# Design review: an antibody Fv against a bacterial DUF5659 protein

The surface in question, on a bacterial DUF5659 domain-containing protein, spans the N-terminal loop, a stretch of strand with its flanking loops, and part of a helix near the C-terminus.

Target: MKKENFKEITDKDLMVFLVAKGLKIVKIKKDPERNRSLVYFNDTAELENAVLAYTNKEEINYGDYIAAEKRVKTLLSMQKMN

Starting Fv: VH: QVQLVQSGAEVKKPGASVKVSCKASGYTFTSYYMHWVRQAPGQGLEWIGYILPAEGLAYYNQKFKNRVTMTRDTSTSTAYMELSRLRSEDTAVYYCARELIGDYPFDEVLDIWGQGTTLTVSS VL: DIQMTQSPSSLSASVGDRVTITCKASQSIRNNGVNYLNWYQQKPGKAPKLLIYAASKLDSGVPSRFSGSGSGTDFTLTISPVQAEDFATYYCQQARNNPLTFGAGTKLELK

In silico complex, binder last:
């Protein structure tokens, strides 16, 4: 399902890149069919530009990327079923 | 039992701010989105936004984006909503409500509600 | 924004009656076979209480005299037979798009 103003991102490396570029995750839901998390960002021009930067393999600060990776891993682990 | 208990009634003047609390018990606070919804006297329900307590991830109705802040304290299992630059039109009962964990993304089913916090904004 | 129109705004009924309340969305709230519509009951001075989600699924503990139906833009809440405790205001709510929006409510009164 797609909310009108949200863009679904399933590629974990892209998720980390977007967070490292300063974009905010706006919702996380579990995909029951694939047993994985669905992550959403605001569907904006800023998002489109960051996705293009990722696709074009733009350079990114290593420290920013590592911090973002840790945050994304933590967020995804908190969506586990209890 | 699952329960949401809200802070008491507030009386404010225009231009002030209010911070309403919502204490959760009986479930894993960090795993469920918390929504805020308000109801003006004699009116229907108006959605304000939600927060995921685990990270403080929040999303606001654009109507309120510049005036509302949602936060939480995971150590006390308490969600907060702060509304600033109050006006008389903000007079309402403010509810916190838990989002049910459903089978579908964004089905946003509000299964447990707090008792409400009455805010009166008057000169 | 998706506008939710409820009708009637109020109605009177006796205990034992069959009551039908409608809710219409300004655009389809169905996606991938799911209707993103919820129904709530609210009594004076109380918070809303969830009755039905996904148009037709009863929340745990909700009596089977409540049922929901409909698809796309047109939805119905049915109460049959009405009991004394059912006199309240009923709201529909869509979850298809942000902002989440509610109908204006339907007040069910004792005749």
């Amino acid at each position: 399902m797609k909310k009108e103003n949200f863009k679904e991102i399933t590629d974990k490396d892209l998720m980390v890149f977007l967070v490292a570029k300063g974009l905010k995750i706006v919702k996380i839901k579990k995909d029951p069919e694939r047993n994985r998390s669905l992550v959403y960002f605001n569907d904006t021009a800023e998002l489109e530009n960051a996705v293009l930067a990722y696709t074009n393999k733009e350079e990114i600060n290593y420290g920013d990327y590592i911090a973002a990776e840790k945050r994304v891993k933590t967020l995804l682990s908190m969506q586990k079923m209890n | 039992q699952v329960q949401l208990v809200q802070s008491g009634a507030e009386v404010k003047k225009p231009g002030a701010s209010v911070k309403v609390s919502c204490k959760a018990s009986g479930y894993t606070f960090t795993s469920y989105y918390m929504h805020w919804v308000r109801q003006a006297p004699g009116q229907g329900l108006e959605w304000i936004g939600y927060i995921l307590p685990a990270e403080g991830l929040a999303y606001y109705n654009q109507k309120f984006k510049n005036r509302v802040t949602m936060t939480r304290d995971t150590s006390t299992s308490t969600a907060y909503m702060e509304l600033s630059r109050l006006r008389s039109e903000d007079t309402a009962v403010y509810y916190c409500a838990r989002e049910l964990i459903g089978d579908y993304p964004f089905d946003e089913v509000l299964d447990i509600w707090g008792q409400g916090t009455t805010l009166t904004v008057s000169s | 924004d998706i506008q939710m129109t409820q009708s009637p705004s109020s109605l009177s009924a006796s205990v034992g009656d069959r009551v039908t309340i409608t809710c219409k969305a300004s655009q389809s709230i169905r996606n991938n076979g799911v209707n993103y519509l919820n129904w709530y009951q609210q009594k004076p001075g109380k918070a809303p209480k969830l009755l039905i989600y996904a148009a037709s699924k009863l929340d745990s503990g909700v009596p089977s005299r409540f049922s929901g139906s409909g698809s796309g833009t047109d939805f119905t809440l049915t109460i049959s037979p009405v009991q004394a405790e059912d006199f309240a205001t009923y709201y529909c709510q869509q979850a298809r798009n942000n902002p989440l929006t509610f109908g204006a409510g339907t007040k069910l009164e004792l005749k």

The structures are computer models, so every effect on binding is a prediction rather than a measurement. Binder residues are marked heavy or light and numbered sequentially along each chain. Each variant is compared with the baseline, the best design so far.

## 1. Heavy 31 and 107

The substitutions are heavy serine 31 to glycine (CDR-H1) and heavy aspartate 107 to serine (CDR-H3). The starting Fv has no reliable pose, so its contacts are unknown. The variant is predicted to reduce affinity, and its equally uncertain placement offers no explanation.

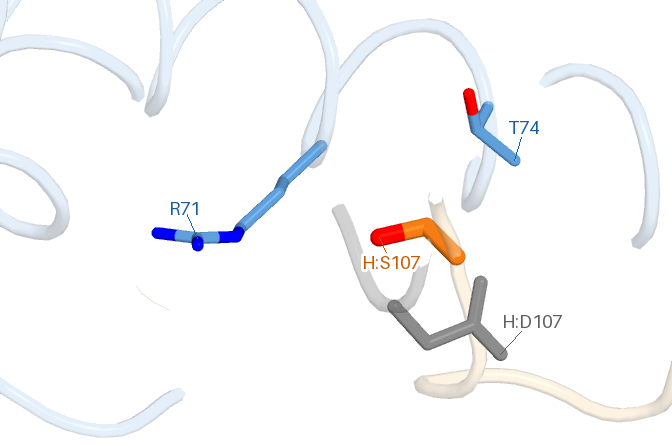
Heavy aspartate 107 (gray) to serine (orange), with target Arg71 and Thr74 (blue) and the old binder overlaid on the new pose. Here and below, any dashes link polar atoms that lie close in one sampled model; the discussion ignores those that don't recur across predictions.

## 2. Heavy 59 and light 97

Changing heavy tyrosine 59 to leucine (CDR-H2) and light asparagine 97 to lysine (CDR-L3) is expected to leave a weaker binder. A ring is lost and a charge added, but without a dependable pose neither can be blamed.

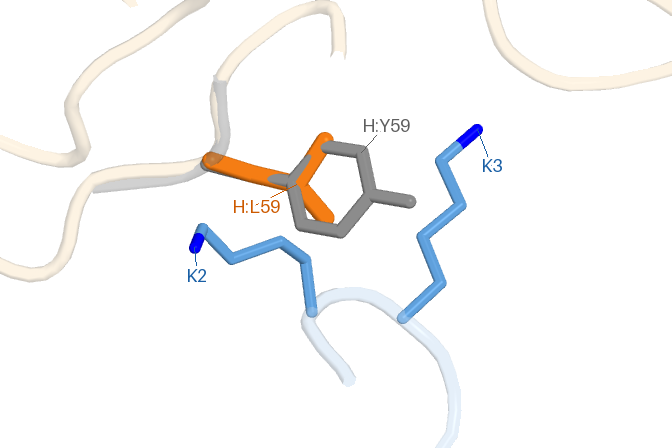
Heavy tyrosine 59 to leucine, with target Lys2 and Lys3 and the old binder overlaid on the new pose.

## 3. Heavy 33 and 105

This variant takes heavy tyrosine 33 to valine (CDR-H1) and heavy proline 105 to leucine (CDR-H3). On this prediction, binding would be weaker. Losing proline could loosen the loop, though no trustworthy contacts support that.

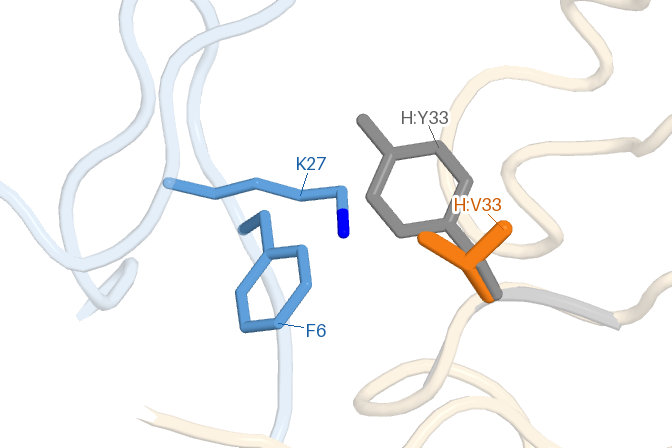
Heavy tyrosine 33 to valine, with target Phe6 and Lys27 and the old binder overlaid on the new pose.

## 4. Light 95

Light alanine 95 to serine adds a hydroxyl to CDR-L3. The substitution is computed to be roughly neutral for affinity. The pose remains unresolved, and alanine stays.

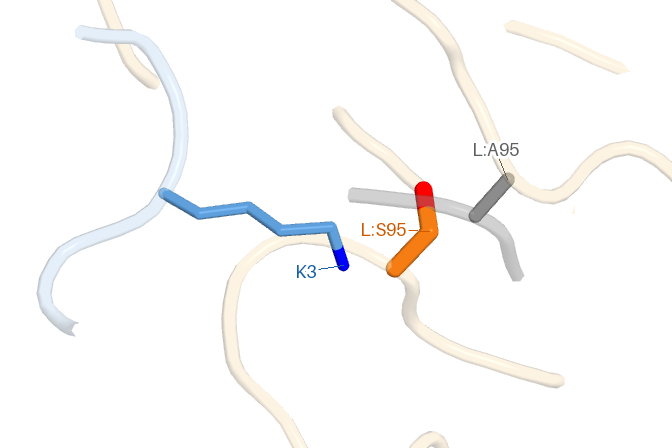
Light alanine 95 to serine, with target Lys3.

## 5. Heavy 57 and 101

Switching heavy leucine 57 to histidine (CDR-H2) and heavy isoleucine 101 to leucine (CDR-H3) gives a weaker predicted binder. The complex is too uncertain to show whether polarity or shape matters.

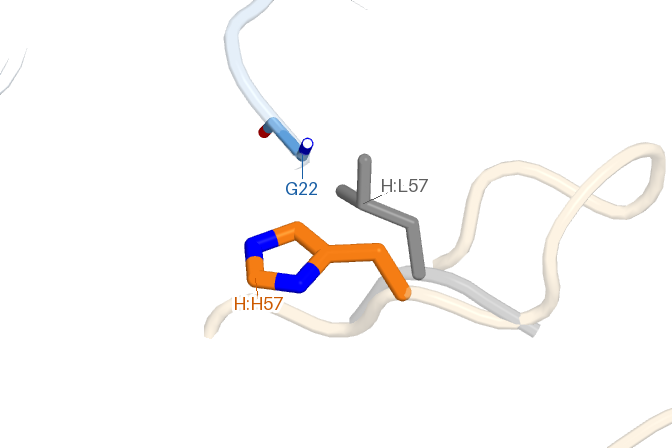
Heavy leucine 57 to histidine, with target Gly22 and the old binder overlaid on the new pose.

## 6. Light 36 and 100

Light tyrosine 36 to leucine (CDR-L1) and light leucine 100 to threonine (CDR-L3) both shrink side chains. As modelled, they would weaken binding, for reasons the unsettled pose cannot reveal.

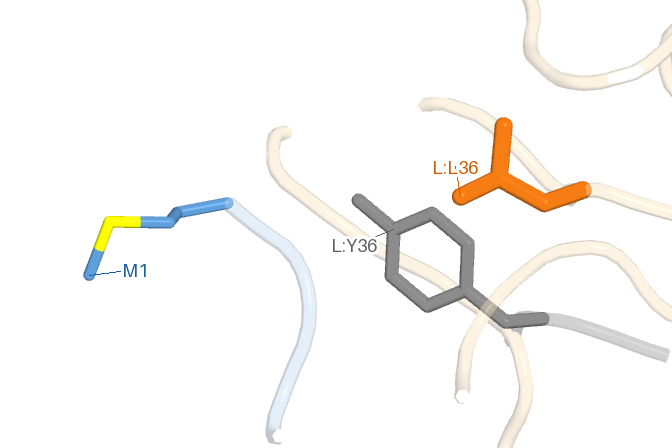
Light tyrosine 36 to leucine, with target Met1.

## 7. Heavy 33

Heavy tyrosine 33 to methionine trades a ring for a flexible chain. The substitution lowers predicted affinity. Contacts remain unknown, but hydrophobicity alone seems not to replace tyrosine.

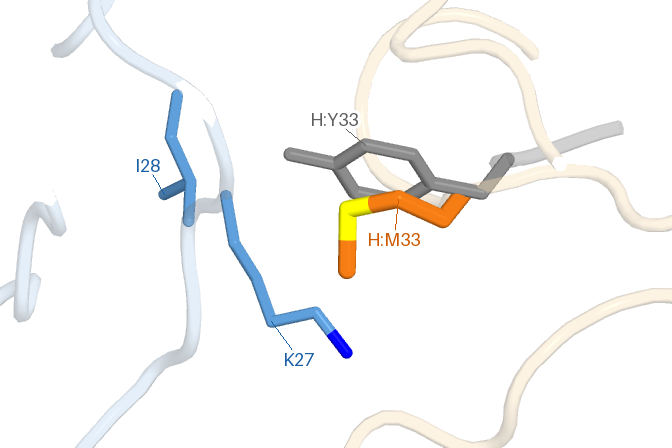
Heavy tyrosine 33 to methionine, with target Lys27 and Ile28.

## 8. Heavy 109

Heavy valine 109 to isoleucine adds one carbon to CDR-H3. The swap is expected to make a stronger binder, and it becomes the baseline. The Fv now has a credible pose, yet heavy Ile109 makes no lasting contact with the target. The benefit may be indirect, perhaps through better support of the loop.

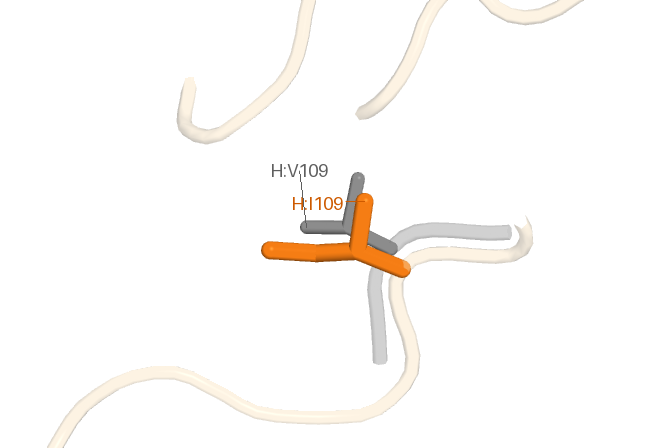
Heavy valine 109 to isoleucine, with no target residue near enough to draw.

## 9. Heavy 33

Heavy tyrosine 33 to leucine replaces a residue that lies against target Lys27 and hydrogen-bonds to the backbone of target Ile28. On this prediction, binding would be far weaker, and the pose becomes unreliable. Like methionine and valine, leucine lacks the ring and hydroxyl that probably let tyrosine make both contacts.

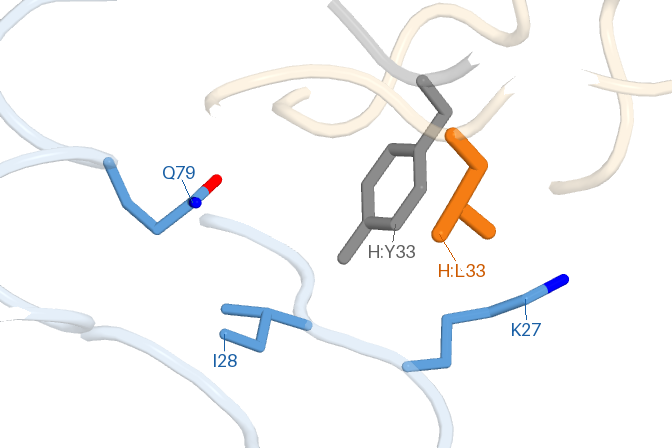
Heavy tyrosine 33 to leucine, with target Lys27, Ile28 and Gln79.

## 10. Heavy 105 and light 98

Heavy proline 105 to methionine accompanies light asparagine 98 to histidine (CDR-L3). The proline has no consistent target contact, while the asparagine rests against target Lys3. Predicted affinity falls sharply, leaving no clear pose. A looser CDR-H3 or crowding near the lysine could be responsible.

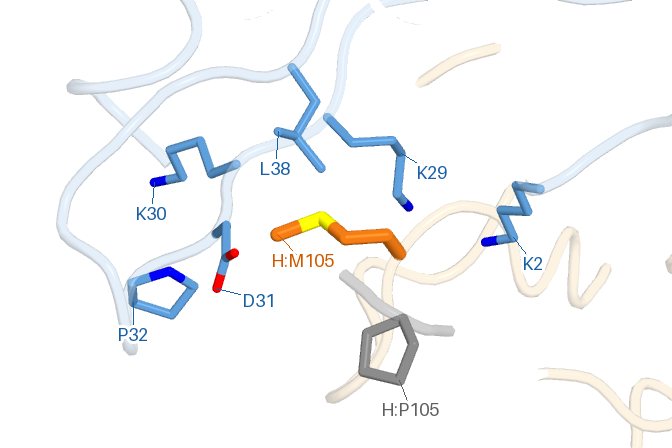
Heavy proline 105 to methionine, overlaid on the baseline pose, with target Lys2, Lys29 to Pro32, and Leu38.

## 11. Heavy 50 and light 97

This variant takes heavy tyrosine 50 to aspartate (CDR-H2) and light asparagine 97 to arginine. The tyrosine hydrogen-bonds to the target Val26 backbone and leans on target Lys27; the asparagine hydrogen-bonds to the backbone and side chain of target Glu4. The swap is expected to leave a much weaker binder, with no assignable contacts. The new charges look complementary but probably cannot replace well-placed hydrogen bonds.

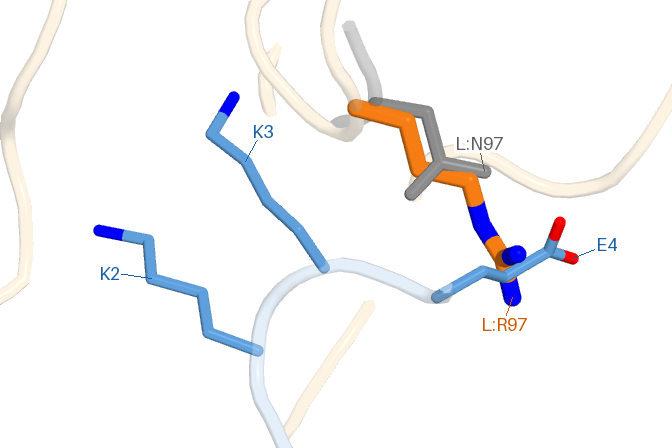
Light asparagine 97 to arginine, overlaid on the baseline pose, with target Lys2, Lys3 and Glu4.

## 12. Heavy 57 and 107

Heavy leucine 57 to alanine joins heavy aspartate 107 to serine. The leucine covers target Ile25 and Val26, and the aspartate forms salt bridges with target Lys27 and Lys29. Modelled binding is far weaker and the pose uncertain. Lost hydrophobic contact, lost charge pairing or both may account for it.

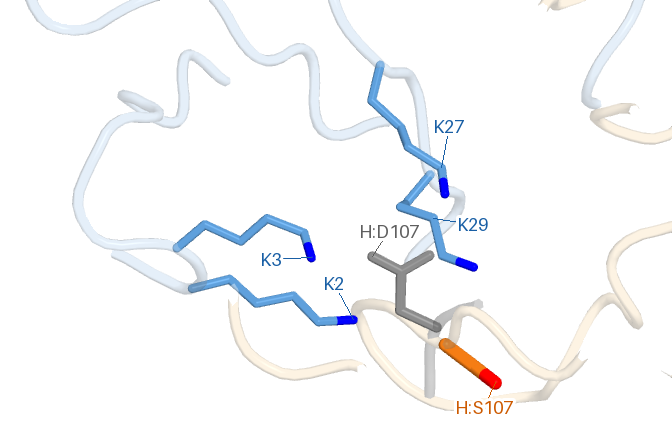
Heavy aspartate 107 to serine, overlaid on the baseline pose, with target Lys2, Lys3, Lys27 and Lys29.

## 13. Heavy 57 and light 31

Heavy leucine 57 to isoleucine comes with light asparagine 31 to tyrosine (CDR-L1). The leucine sits on target Ile25 and Val26, while the asparagine only grazes target Met1 and Lys2. The variant is predicted to enhance affinity, and both substitutions enter the baseline.

Heavy Ile57 keeps those contacts and also reaches target Ile28 and Leu75. Light Tyr31 settles against target Met1 and Lys2, and light Asn98 gains a hydrogen bond to target Asn5. Fuller packing from the shifted branch or the larger ring probably helps, though their contributions cannot be separated.

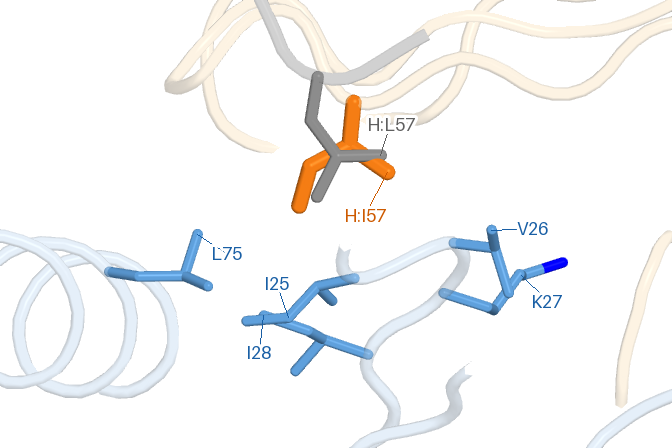
Heavy leucine 57 to isoleucine, with target Ile25 to Ile28 and Leu75.

## 14. Heavy 107 and light 36

Heavy aspartate 107 to serine is paired with light tyrosine 36 to phenylalanine. The aspartate bridges target Lys27 and Lys29; the tyrosine just brushes target Met1. The result is a much weaker predicted binder without a dependable pose. The missing carboxylate is the likelier cause, although it is not tested alone.

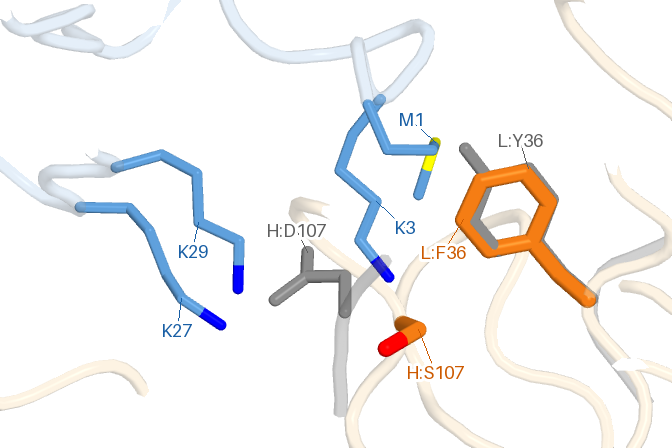
Heavy aspartate 107 to serine and light tyrosine 36 to phenylalanine, overlaid on the baseline pose, with target Met1, Lys3, Lys27 and Lys29.

## 15. Heavy 107

Heavy aspartate 107 to threonine, on its own, removes the charge facing target Lys27 and Lys29. On this prediction, binding would be far weaker, and the placement is again doubtful. Together with the serine variants, this suggests that a hydroxyl cannot stand in for the carboxylate.

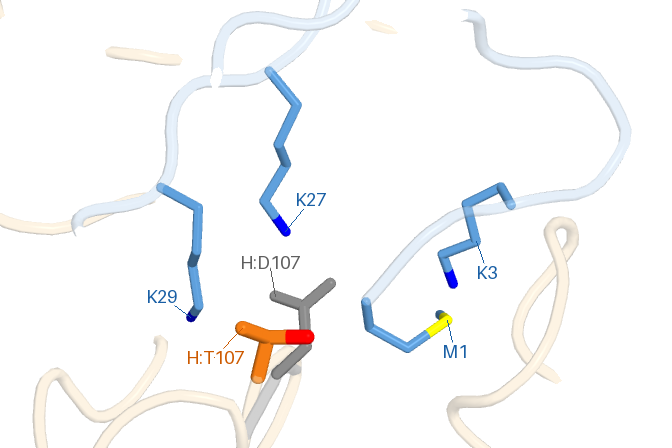
Heavy aspartate 107 to threonine, overlaid on the baseline pose, with target Met1, Lys3, Lys27 and Lys29.

## 16. Heavy 103 and light 98

The substitutions are heavy aspartate 103 to glycine (CDR-H3) and light asparagine 98 to lysine. The aspartate meets target Lys30 and Pro32; the asparagine touches target Lys3 and hydrogen-bonds to target Asn5. Computed affinity drops steeply, and no clear pose emerges. Glycine may slacken the loop, and lysine may be repelled by the target's own lysines.

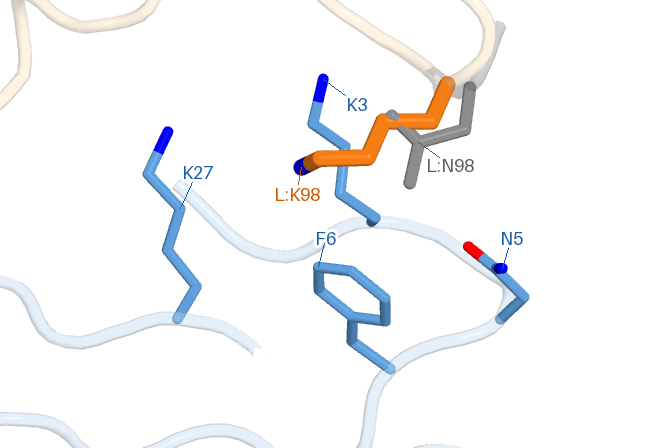
Light asparagine 98 to lysine, overlaid on the baseline pose, with target Lys3, Asn5, Phe6 and Lys27.

## 17. Heavy 54 and 101

This variant takes heavy alanine 54 to phenylalanine (CDR-H2) and heavy isoleucine 101 to glutamine. The old residues scarcely reach target Met78 and Asn82, respectively. The swap is expected to give a stronger binder, and both substitutions carry forward.

Heavy Phe54 lies across Thr74, Leu75 and Met78 of the target helix, while heavy Gln101 still only skims target Asn82. The ring's coverage of a largely nonpolar patch is a plausible reason, but neither substitution is isolated.

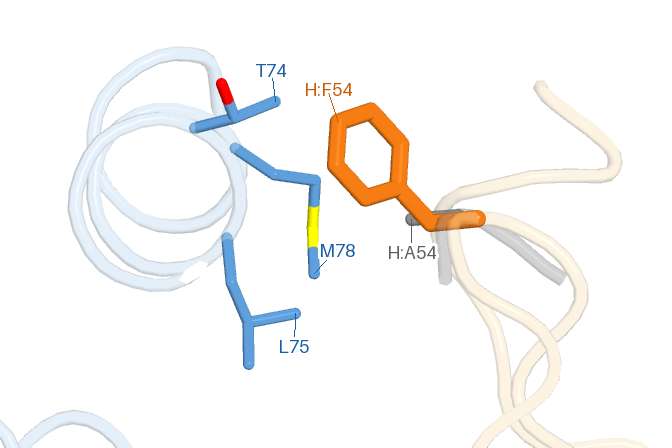
Heavy alanine 54 to phenylalanine, with target Thr74, Leu75 and Met78.

## 18. Heavy 103 and 104

Heavy aspartate 103 to glutamine and heavy tyrosine 104 to leucine alter neighbors in CDR-H3. The aspartate rests on target Lys30 and Pro32. The tyrosine contacts target Asp31 and Leu38, and its backbone hydrogen-bonds to that of target Lys30. As modelled, the pair would make binding far weaker.

Heavy Gln103 keeps only glancing contacts. Heavy Leu104 meets target Met1 and Leu38 but loses target Asp31 and the backbone bond, suggesting that the loop fits the strand less closely.

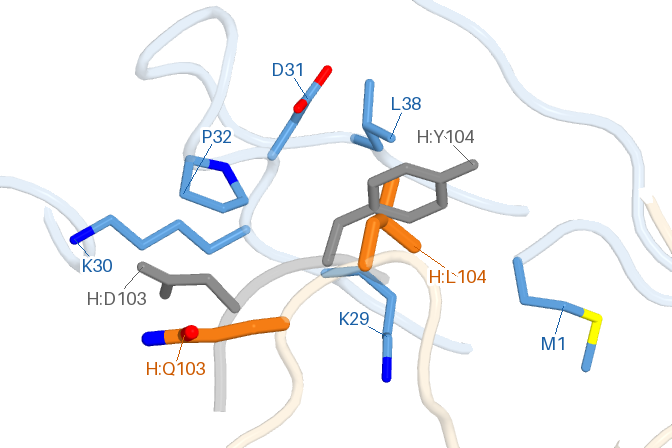
Heavy aspartate 103 to glutamine and heavy tyrosine 104 to leucine, with target Met1, Lys29 to Pro32, and Leu38.

## The resulting design

The best design carries heavy Phe54, Ile57, Gln101 and Ile109 with light Tyr31. It is predicted to bind far better than the start, through a confidently modelled interface.

Final Fv: VH: QVQLVQSGAEVKKPGASVKVSCKASGYTFTSYYMHWVRQAPGQGLEWIGYILPFEGIAYYNQKFKNRVTMTRDTSTSTAYMELSRLRSEDTAVYYCARELQGDYPFDEILDIWGQGTTLTVSS VL: DIQMTQSPSSLSASVGDRVTITCKASQSIRYNGVNYLNWYQQKPGKAPKLLIYAASKLDSGVPSRFSGSGSGTDFTLTISPVQAEDFATYYCQQARNNPLTFGAGTKLELK

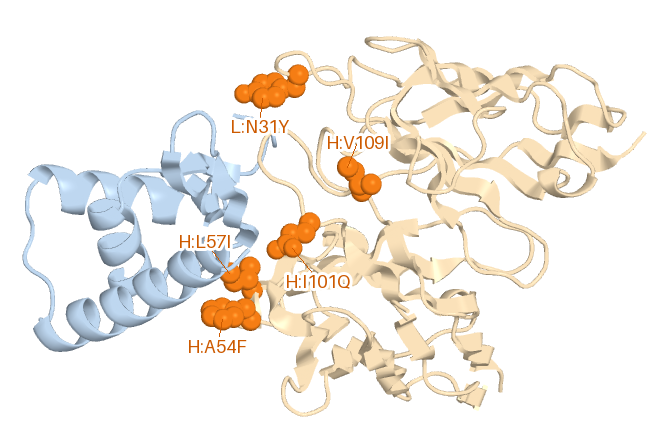
The final complex, with the target pale blue, the binder pale orange and side chains changed from the start as orange spheres.

## What this target wants

The predictions favor acidic side chains facing the target's lysines. Heavy Asp107, the best-supported case, pairs with target Lys2, Lys27 and Lys29 in the final model. Heavy Glu99 and Glu108 add salt bridges, although neither is varied.

Along the target strand, the models favor aromatic residues that combine packing with hydrogen bonds to the backbone: heavy Tyr33, Tyr50 and Tyr104, the last bonding through its own main chain. Beside the helix, they favor hydrophobic bulk, as in heavy Phe54 and Ile57. The target's N-terminal loop suits the ring of light Tyr31 and the neutral amides of light Asn97 and Asn98. Away from direct contact, isoleucine is preferred to valine at heavy 109.

The predictions argue most directly against neutralizing heavy Asp107 or replacing heavy Tyr33 with a nonaromatic residue. Paired substitutions also caution against positive charges at light 97 and 98, and against disturbing heavy Asp103, Tyr104 and Pro105.